# A nanobody against a YciI family protein

The surface this nanobody covered was a mostly helical patch on a YciI family protein from Alphaproteobacteria, bordered by loops and a little strand. It mixed acidic and basic side chains with exposed hydrophobic ones. All structures and outcomes here were predicted by a model, and none was measured.

Target: MHDQSTNQRADPADMAEVERLKALMLKKPYFMMTRTMLDPARMPEVMLQHYRWVIGLEKANKILLSGPVSDKAGKPGAGVTIFRAESFEEAEAMADADPFVSFGAVTYTMQRWQLNEGRITLQFDLSDQSCVIS

Starting nanobody: QVQLVESGGGLVQVGGSLRLSCVVSGSISRIYSMGWYRQAPGKRREMVADINRAGATLYAGSVKGRFTISRDNAKKTSYLQMNNVKPEDTGVYYCRLASPEIYWGQGTQVTVSS

Modelled complex:
Amino acid sequence: MHDQSTNQRADPADMAEVERLKALMLKKPYFMMTRTMLDPARMPEVMLQHYRWVIGLEKANKILLSGPVSDKAGKPGAGVTIFRAESFEEAEAMADADPFVSFGAVTYTMQRWQLNEGRITLQFDLSDQSCVIS
Amino acid sequence: QVQLVESGGGLVQVGGSLRLSCVVSGSISRIYSMGWYRQAPGKRREMVADINRAGATLYAGSVKGRFTISRDNAKKTSYLQMNNVKPEDTGVYYCRLASPEIYWGQGTQVTVSS
Repeated sequence: MHDQSTNQRADPADMAEVERLKALMLKKPYFMMTRTMLDPARMPEVMLQHYRWVIGLEKANKILLSGPVSDKAGKPGAGVTIFRAESFEEAEAMADADPFVSFGAVTYTMQRWQLNEGRITLQFDLSDQSCVIS
Repeated sequence: QVQLVESGGGLVQVGGSLRLSCVVSGSISRIYSMGWYRQAPGKRREMVADINRAGATLYAGSVKGRFTISRDNAKKTSYLQMNNVKPEDTGVYYCRLASPEIYWGQGTQVTVSS
């Protein structure tokens, strides 16, 4: 009787293909700030200052992506911001300046985030000079 | 054990001035902001002023132009300068500290008399 098992450790051919796929990827490092509520009543009081802060950093090319989050029930969370930074120290200095953080509406965690995959599509129609991002 | 000690409360005449102080004692890793809230009898506690580590400020509309918040980072102290006080400013003033946790003082009474 042959003992044939199809469920075992990673196939060496699969691991070689993984390395080939990974070799093609962008692999660009960023820093991901994840906000957690600390004092939700403070958020409306600093909302304008927060958006000025994030848009200011976006215009300075310090933001890759940023936006609010919500849970499964639709309850708003505090948001995620992905920074262009060279170190944890640089990213944390920007995050500490977030009015949501600096006025005690939220706290945050910081993680190094490597961008490997994604797709952004830009469509331009010349008849009305419109752009659609998807 | 972090403690917030308010001082400077008391009786003040309408149109007068008063300066509140809040001193932070104990071991704390970082102070993001220091602020003042107040509560009048029968009313909810409301924000009066707050100042963050970089010196940016928040003020309630009812005190803007009359009150000034400041901080001395070396002394771990915030100050609320109350000018041109009104009867509506009467209440218990609480110091608030953000450090990713929120801390409150015990409160100091301010009474504005005519």

Numbering runs sequentially along each chain and follows no antibody scheme.

In the starting model, the binder's CDR2 gathered around target Phe103 and Arg42, while CDR1 lay along target Asp96, Val101 and Ser102. CDR3 reached the loop residues Leu38, Asp39 and Gly104. A script chose the swaps, making each variant from the best design so far.

## The nonpolar contacts of the three CDRs

What Ile102Asn did, basically, was reduce predicted binding. The binder's Ile102, in CDR3, had rested against target Leu38, and with asparagine the model could not place the nanobody reliably. A polar amide is a poor partner for a leucine, so the loss of hydrophobic contact was a likely cause.

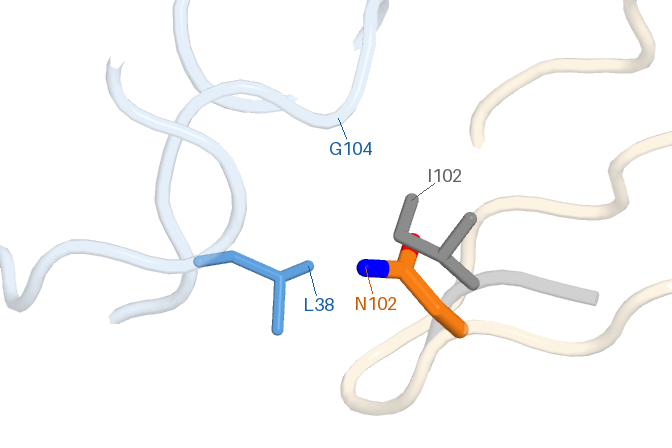
Ile102Asn near target Leu38 and Gly104, with the old side chain in gray, the new one in orange and target residues in blue. In every panel, a dashed line is a polar contact in that particular model; the text counts only contacts that most of the models share.

In this model, Leu58Phe appeared to leave the binder far worse at binding the target. Leu58, in CDR2, had nestled among target Arg42, Val46 and Phe103, but the variant had no dependable pose. Phenylalanine is also hydrophobic, so I suspect its larger, flat ring did not fit the space. The starting design remained the best so far.

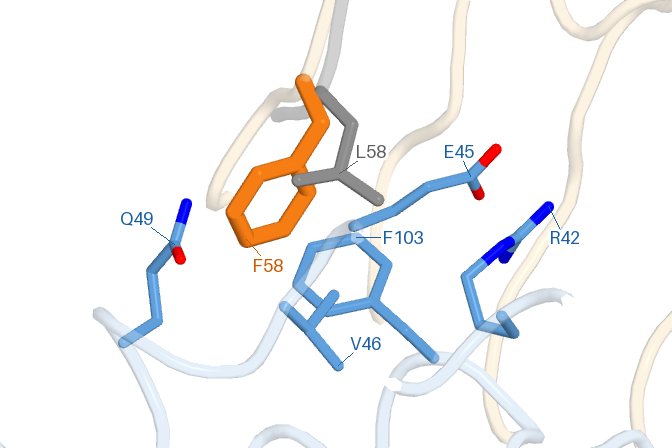
Leu58Phe laid onto the earlier design's pose, with target Arg42, Glu45, Val46, Gln49 and Phe103.

With Tyr32Phe and Ile102Val together, the binder appeared in the model to bind much less tightly. Tyr32, in CDR1, had lain against target Val101 and Ser102, and the binder's Ile102 against Leu38. One swap removed a hydroxyl and the other a methyl group, yet the placement became uncertain. This variant alone could not say which mattered.

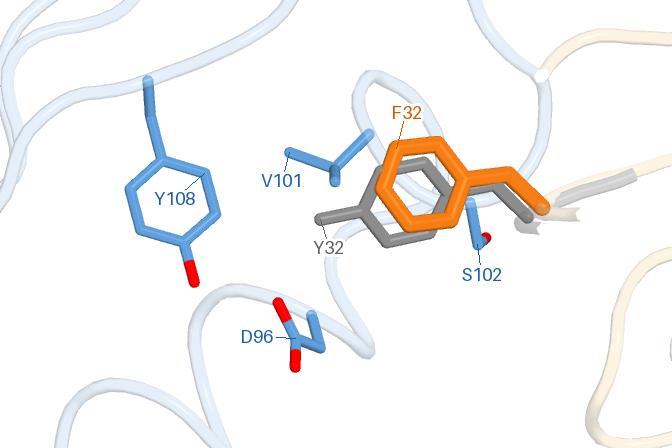
Tyr32Phe with target Asp96, Val101, Ser102 and Tyr108.

Per the model, Ile102Val by itself probably lowered affinity, and again no clear pose emerged. Valine is hydrophobic but shorter, so the contact with target Leu38 seemed to need isoleucine's reach as well as its nonpolar character. The drop was smaller than for the pair, suggesting that Tyr32Phe had added a cost of its own. Neither swap was kept.

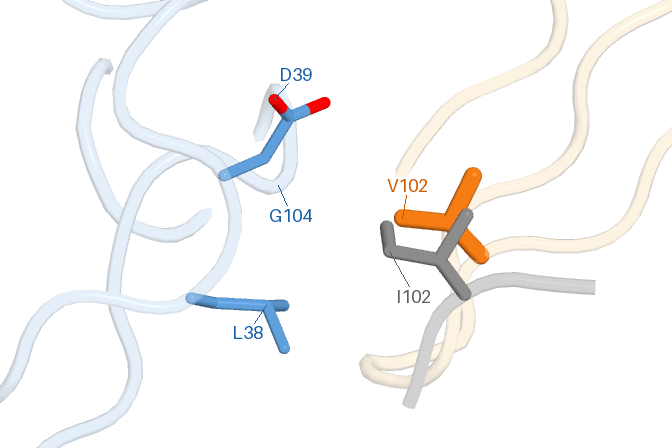
Ile102Val with target Leu38, Asp39 and Gly104.

## The salt bridges of CDR1 and CDR2

The variant carrying Ile28Val and Arg30Lys, both in CDR1, was expected to bind more tightly, and it became the best design so far. Position 28 made no sustained contact with the target before or after. Lys30 kept the salt bridge that Arg30 had made to target Asp96, so either base suited that acid. These contacts did not explain the gain, and neither swap could be credited separately. Both were carried forward.

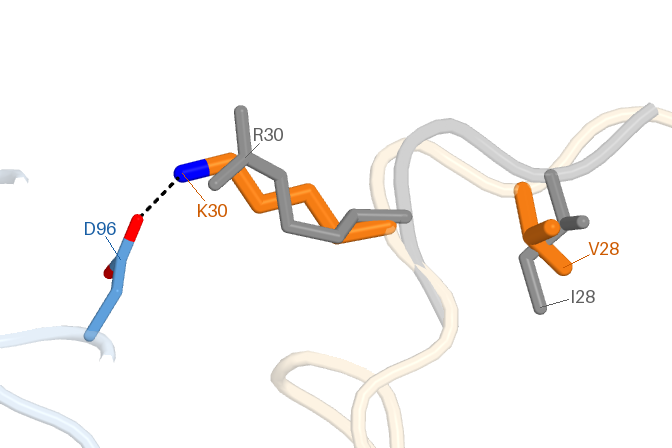
Arg30Lys and Ile28Val, shown with target Asp96.

What Asp50Glu did was weaken predicted binding. Asp50, in CDR2, had formed a salt bridge with target Arg42 while leaning against Phe103. Glutamate kept the Phe103 contact but lost the bridge, presumably because its extra methylene put the carboxylate in the wrong place.

The neighbors shifted too. The binder's Tyr32, which in the best design so far hydrogen-bonded to target Asp96, bonded to target Thr107 instead. Framework Met47 gained a contact with Arg42, while Leu58 lost its own. The aspartate was retained.

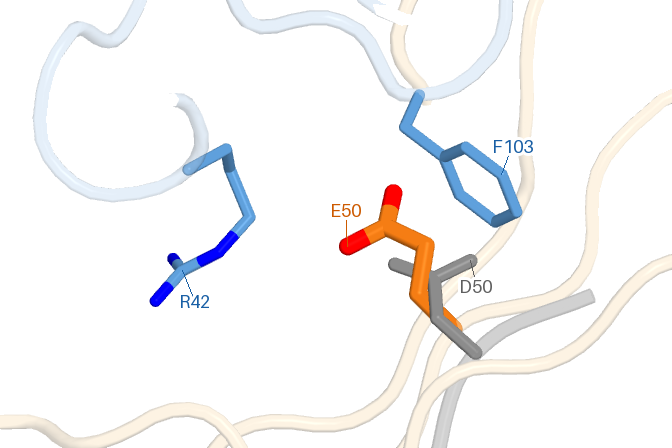
Asp50Glu with target Arg42 and Phe103.

In this model, Tyr32Ser with Asp50Asn appeared to leave the binder much worse at binding, and without a trustworthy pose. Serine is too short to cover target Asp96, Val101 and Ser102 as tyrosine had. Asparagine has nearly the shape of aspartate but lacks the charge that paired with target Arg42. Either loss, or both, could have been responsible.

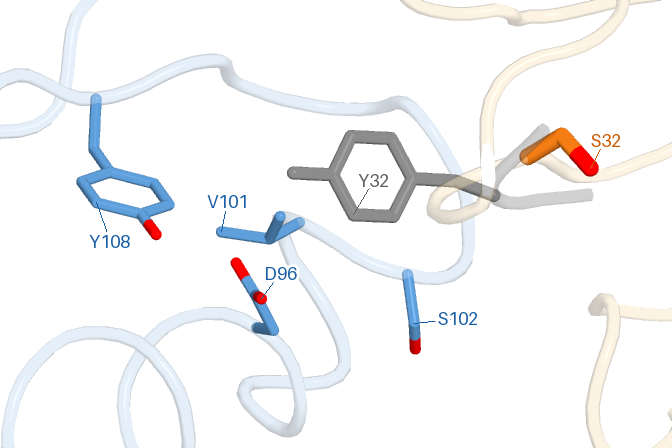
Tyr32Ser with target Asp96, Val101, Ser102 and Tyr108.

## The CDR3 rim and the Arg42 site

With Glu101Arg, the binder appeared to bind more tightly in the prediction, and this became the best design so far. This CDR3 position only grazed target Leu38, whether as glutamate or arginine, so no new contact explained the gain. Removing a negative charge from a loop that approached target Asp39 may have eased some longer-range repulsion.

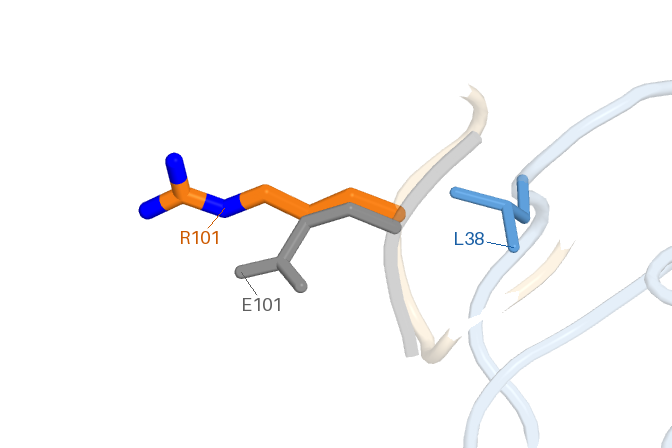
Glu101Arg beside target Leu38.

Per the model, Asp50Arg probably lowered affinity sharply. The aspartate had sat against target Arg42 and Phe103 and paired with the arginine's charge. The swap brought a long, positive side chain to a site that already held one, and the model found no settled arrangement. Repulsion and crowding were both plausible.

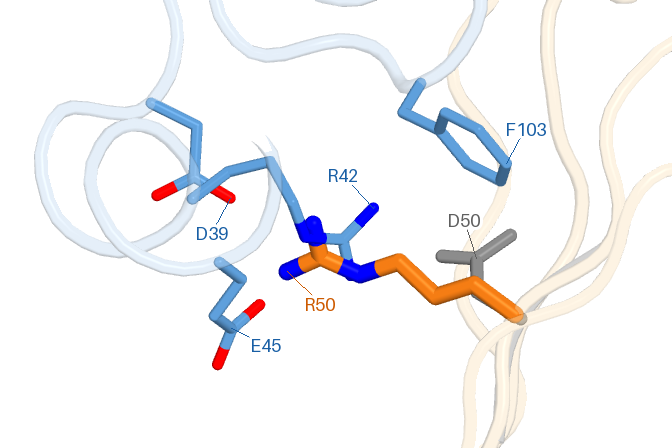
Asp50Arg laid onto the earlier design's pose, with target Asp39, Arg42, Glu45 and Phe103.

The Asp50Tyr variant was expected to bind far less tightly than the best design so far, and its placement was also unreliable. An aromatic ring can in principle stack with an arginine or a phenylalanine. Here, though, it gave up the salt bridge to target Arg42 and probably needed more room than the site offered. Asp50 stayed.

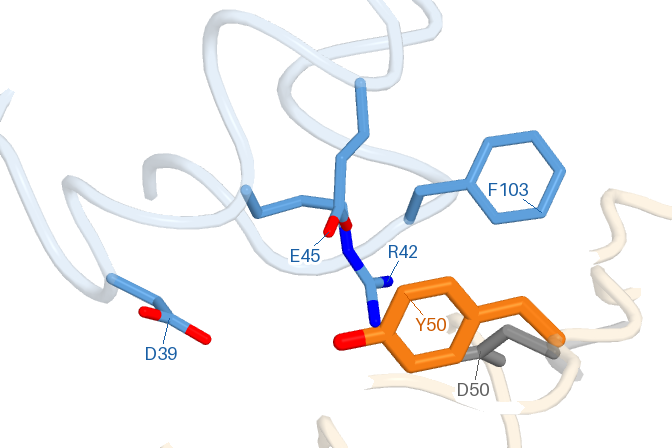
Asp50Tyr laid onto the earlier design's pose, with target Asp39, Arg42, Glu45 and Phe103.

What Pro100Arg did, basically, was boost predicted binding, and it was carried forward. Pro100, in CDR3, had brushed target Leu38 and Thr107, whereas the arginine brushed only Leu38. The contacts therefore gave no reason for the improvement. Replacing proline frees the backbone, which might have let the loop settle better, and the added positive charge might also have helped.

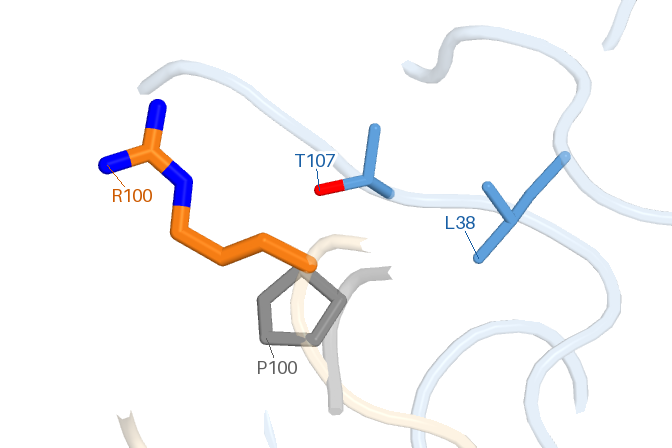
Pro100Arg with target Leu38 and Thr107.

## Across the patch, from the Leu38 loop to Val101

In this model, Tyr32Trp with Asp50Ser appeared to leave the binder far worse at binding the target. No pose was convincing. Tryptophan put a bulkier ring where tyrosine had fitted along target Asp96, Val101 and Ser102, and serine could not replace the salt bridge to target Arg42. Since other swaps at position 50 had been costly alone, the result said little about tryptophan itself.

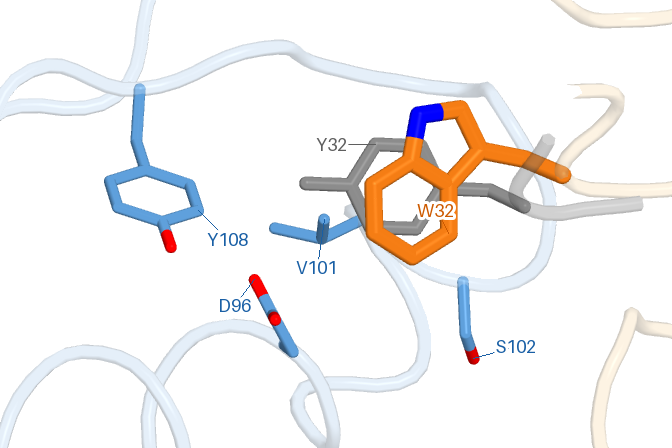
Tyr32Trp with target Asp96, Val101, Ser102 and Tyr108.

With Arg101Gln, the binder appeared in the model to bind about as tightly, so the arginine was kept. Both side chains merely skimmed target Leu38. That a neutral residue served as well suggested the earlier gain here came more from losing glutamate than from acquiring arginine, although the neighboring Arg100 was now present too.

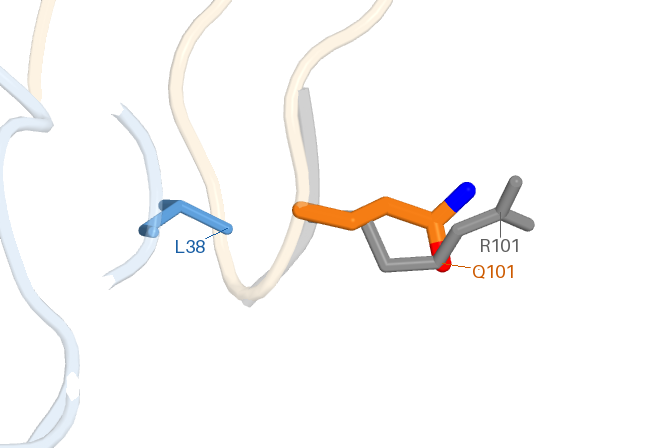
Arg101Gln beside target Leu38.

Per the model, Thr57Trp together with Arg96Asp probably lowered affinity a great deal. Position 57, in CDR2, only grazed target Phe103 before and after. The binder's Arg96, in CDR3, had made a salt bridge to target Asp39 and a hydrogen bond to the backbone of Gly104, despite lying near the like charge of target Arg42.

The new aspartate paired with Arg42 but lost the links to Asp39 and Gly104. The binder's Asp50 and Leu58 also stopped resting against Arg42. I read this as a poor trade, in which relieving an apparent charge conflict dismantled a useful network, though a contribution from the tryptophan could not be excluded.

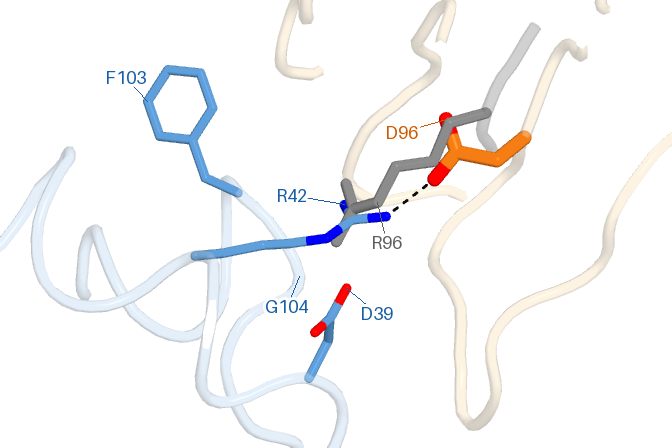
Arg96Asp with target Asp39, Arg42, Phe103 and Gly104.

The Arg101Lys variant was expected to bind about as well as the best design so far, and it was not adopted. Lysine had the same glancing contact with target Leu38. With arginine, glutamine and lysine all comparable, this looked like a peripheral position with no particular need for a guanidinium group.

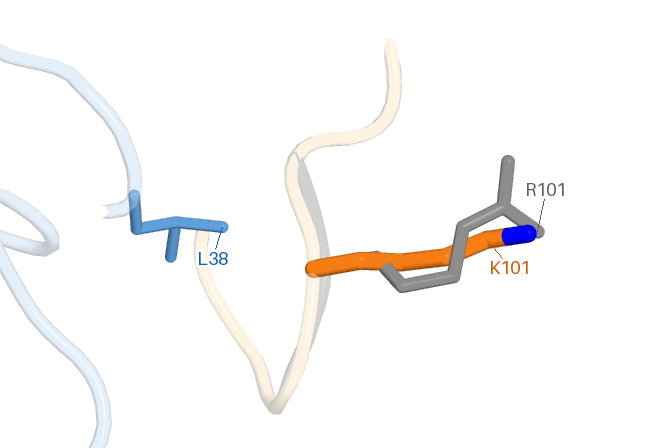
Arg101Lys beside target Leu38.

What Asp50Ile did was reduce predicted binding. Isoleucine still lay against target Arg42 and Phe103 but could not form the salt bridge. Around it, framework Tyr37 gained a hydrogen bond to target Asp39 and Met47 came against Arg42, while Leu58 lost contact with that arginine and the binder's Arg96 no longer sat close to it. A compact hydrophobe could apparently occupy the site, but the rearrangement did not make up for the missing ion pair.

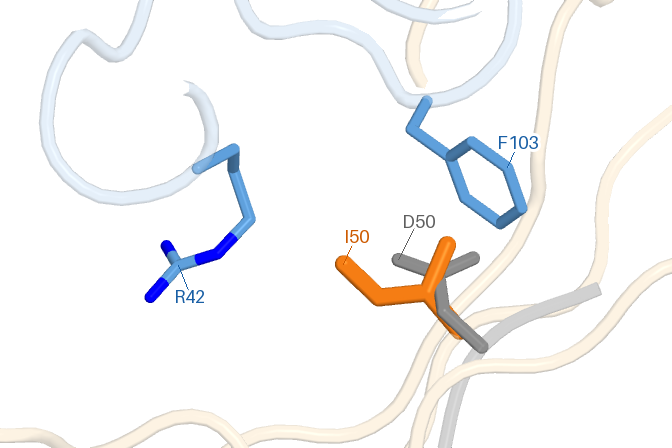
Asp50Ile with target Arg42 and Phe103.

In this model, Tyr32Arg appeared to leave the binder no better or worse at binding. Arginine replaced tyrosine's hydrogen bond and close contact with target Asp96 by a salt bridge, and it still lay along target Val101 and Ser102. The binder's Ile102 also gained contact with target Asp39. A long side chain with a polar tip could apparently do the job without an aromatic ring, but with no gain, Tyr32 stayed.

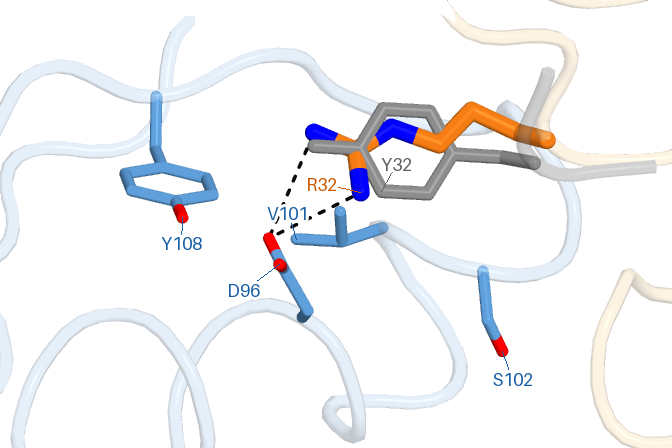
Tyr32Arg with target Asp96, Val101, Ser102 and Tyr108.

## The whole interface

The best design overall carried Ile28Val, Arg30Lys, Pro100Arg and Glu101Arg. It was predicted to bind far better than the starting nanobody, with moderate confidence in the modelled interface.

Final nanobody: QVQLVESGGGLVQVGGSLRLSCVVSGSVSKIYSMGWYRQAPGKRREMVADINRAGATLYAGSVKGRFTISRDNAKKTSYLQMNNVKPEDTGVYYCRLASRRIYWGQGTQVTVSS

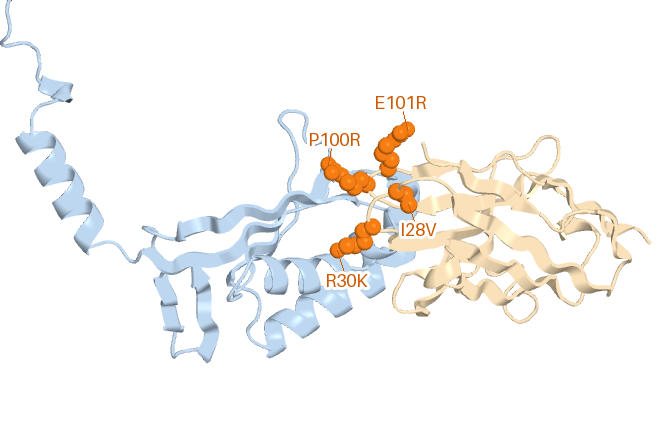
The whole final complex, with the target in pale blue, the binder in pale orange and side chains that differ from the start as orange spheres.

For this target, the predictions favored preserving the center around Arg42 and Phe103. That meant a short acid at binder position 50, where only aspartate was seen to make the salt bridge, and leucine at 58. The binder's Ser33, Asn52 and Ala56 also surrounded Phe103, with Asn52 hydrogen-bonding to target Ser102 and Tyr37 to Arg42, but these were never varied.

On one flank, the predictions favored a base at binder position 30 facing target Asp96, and tyrosine or arginine at 32 to reach that acid while covering target Val101 and Ser102. On the other, they favored isoleucine at binder position 102 against target Leu38 and, less certainly, arginine at 96 linking target Asp39 and Gly104.

The predicted gains came from a conservative pair of CDR1 swaps and from the CDR3 rim, where arginine was preferred to proline at 100, and a basic or neutral polar residue to glutamate at 101. The changes to avoid were replacing Asp50, especially with a large or positive residue, putting a bulky ring at 58, and making 102 shorter or polar.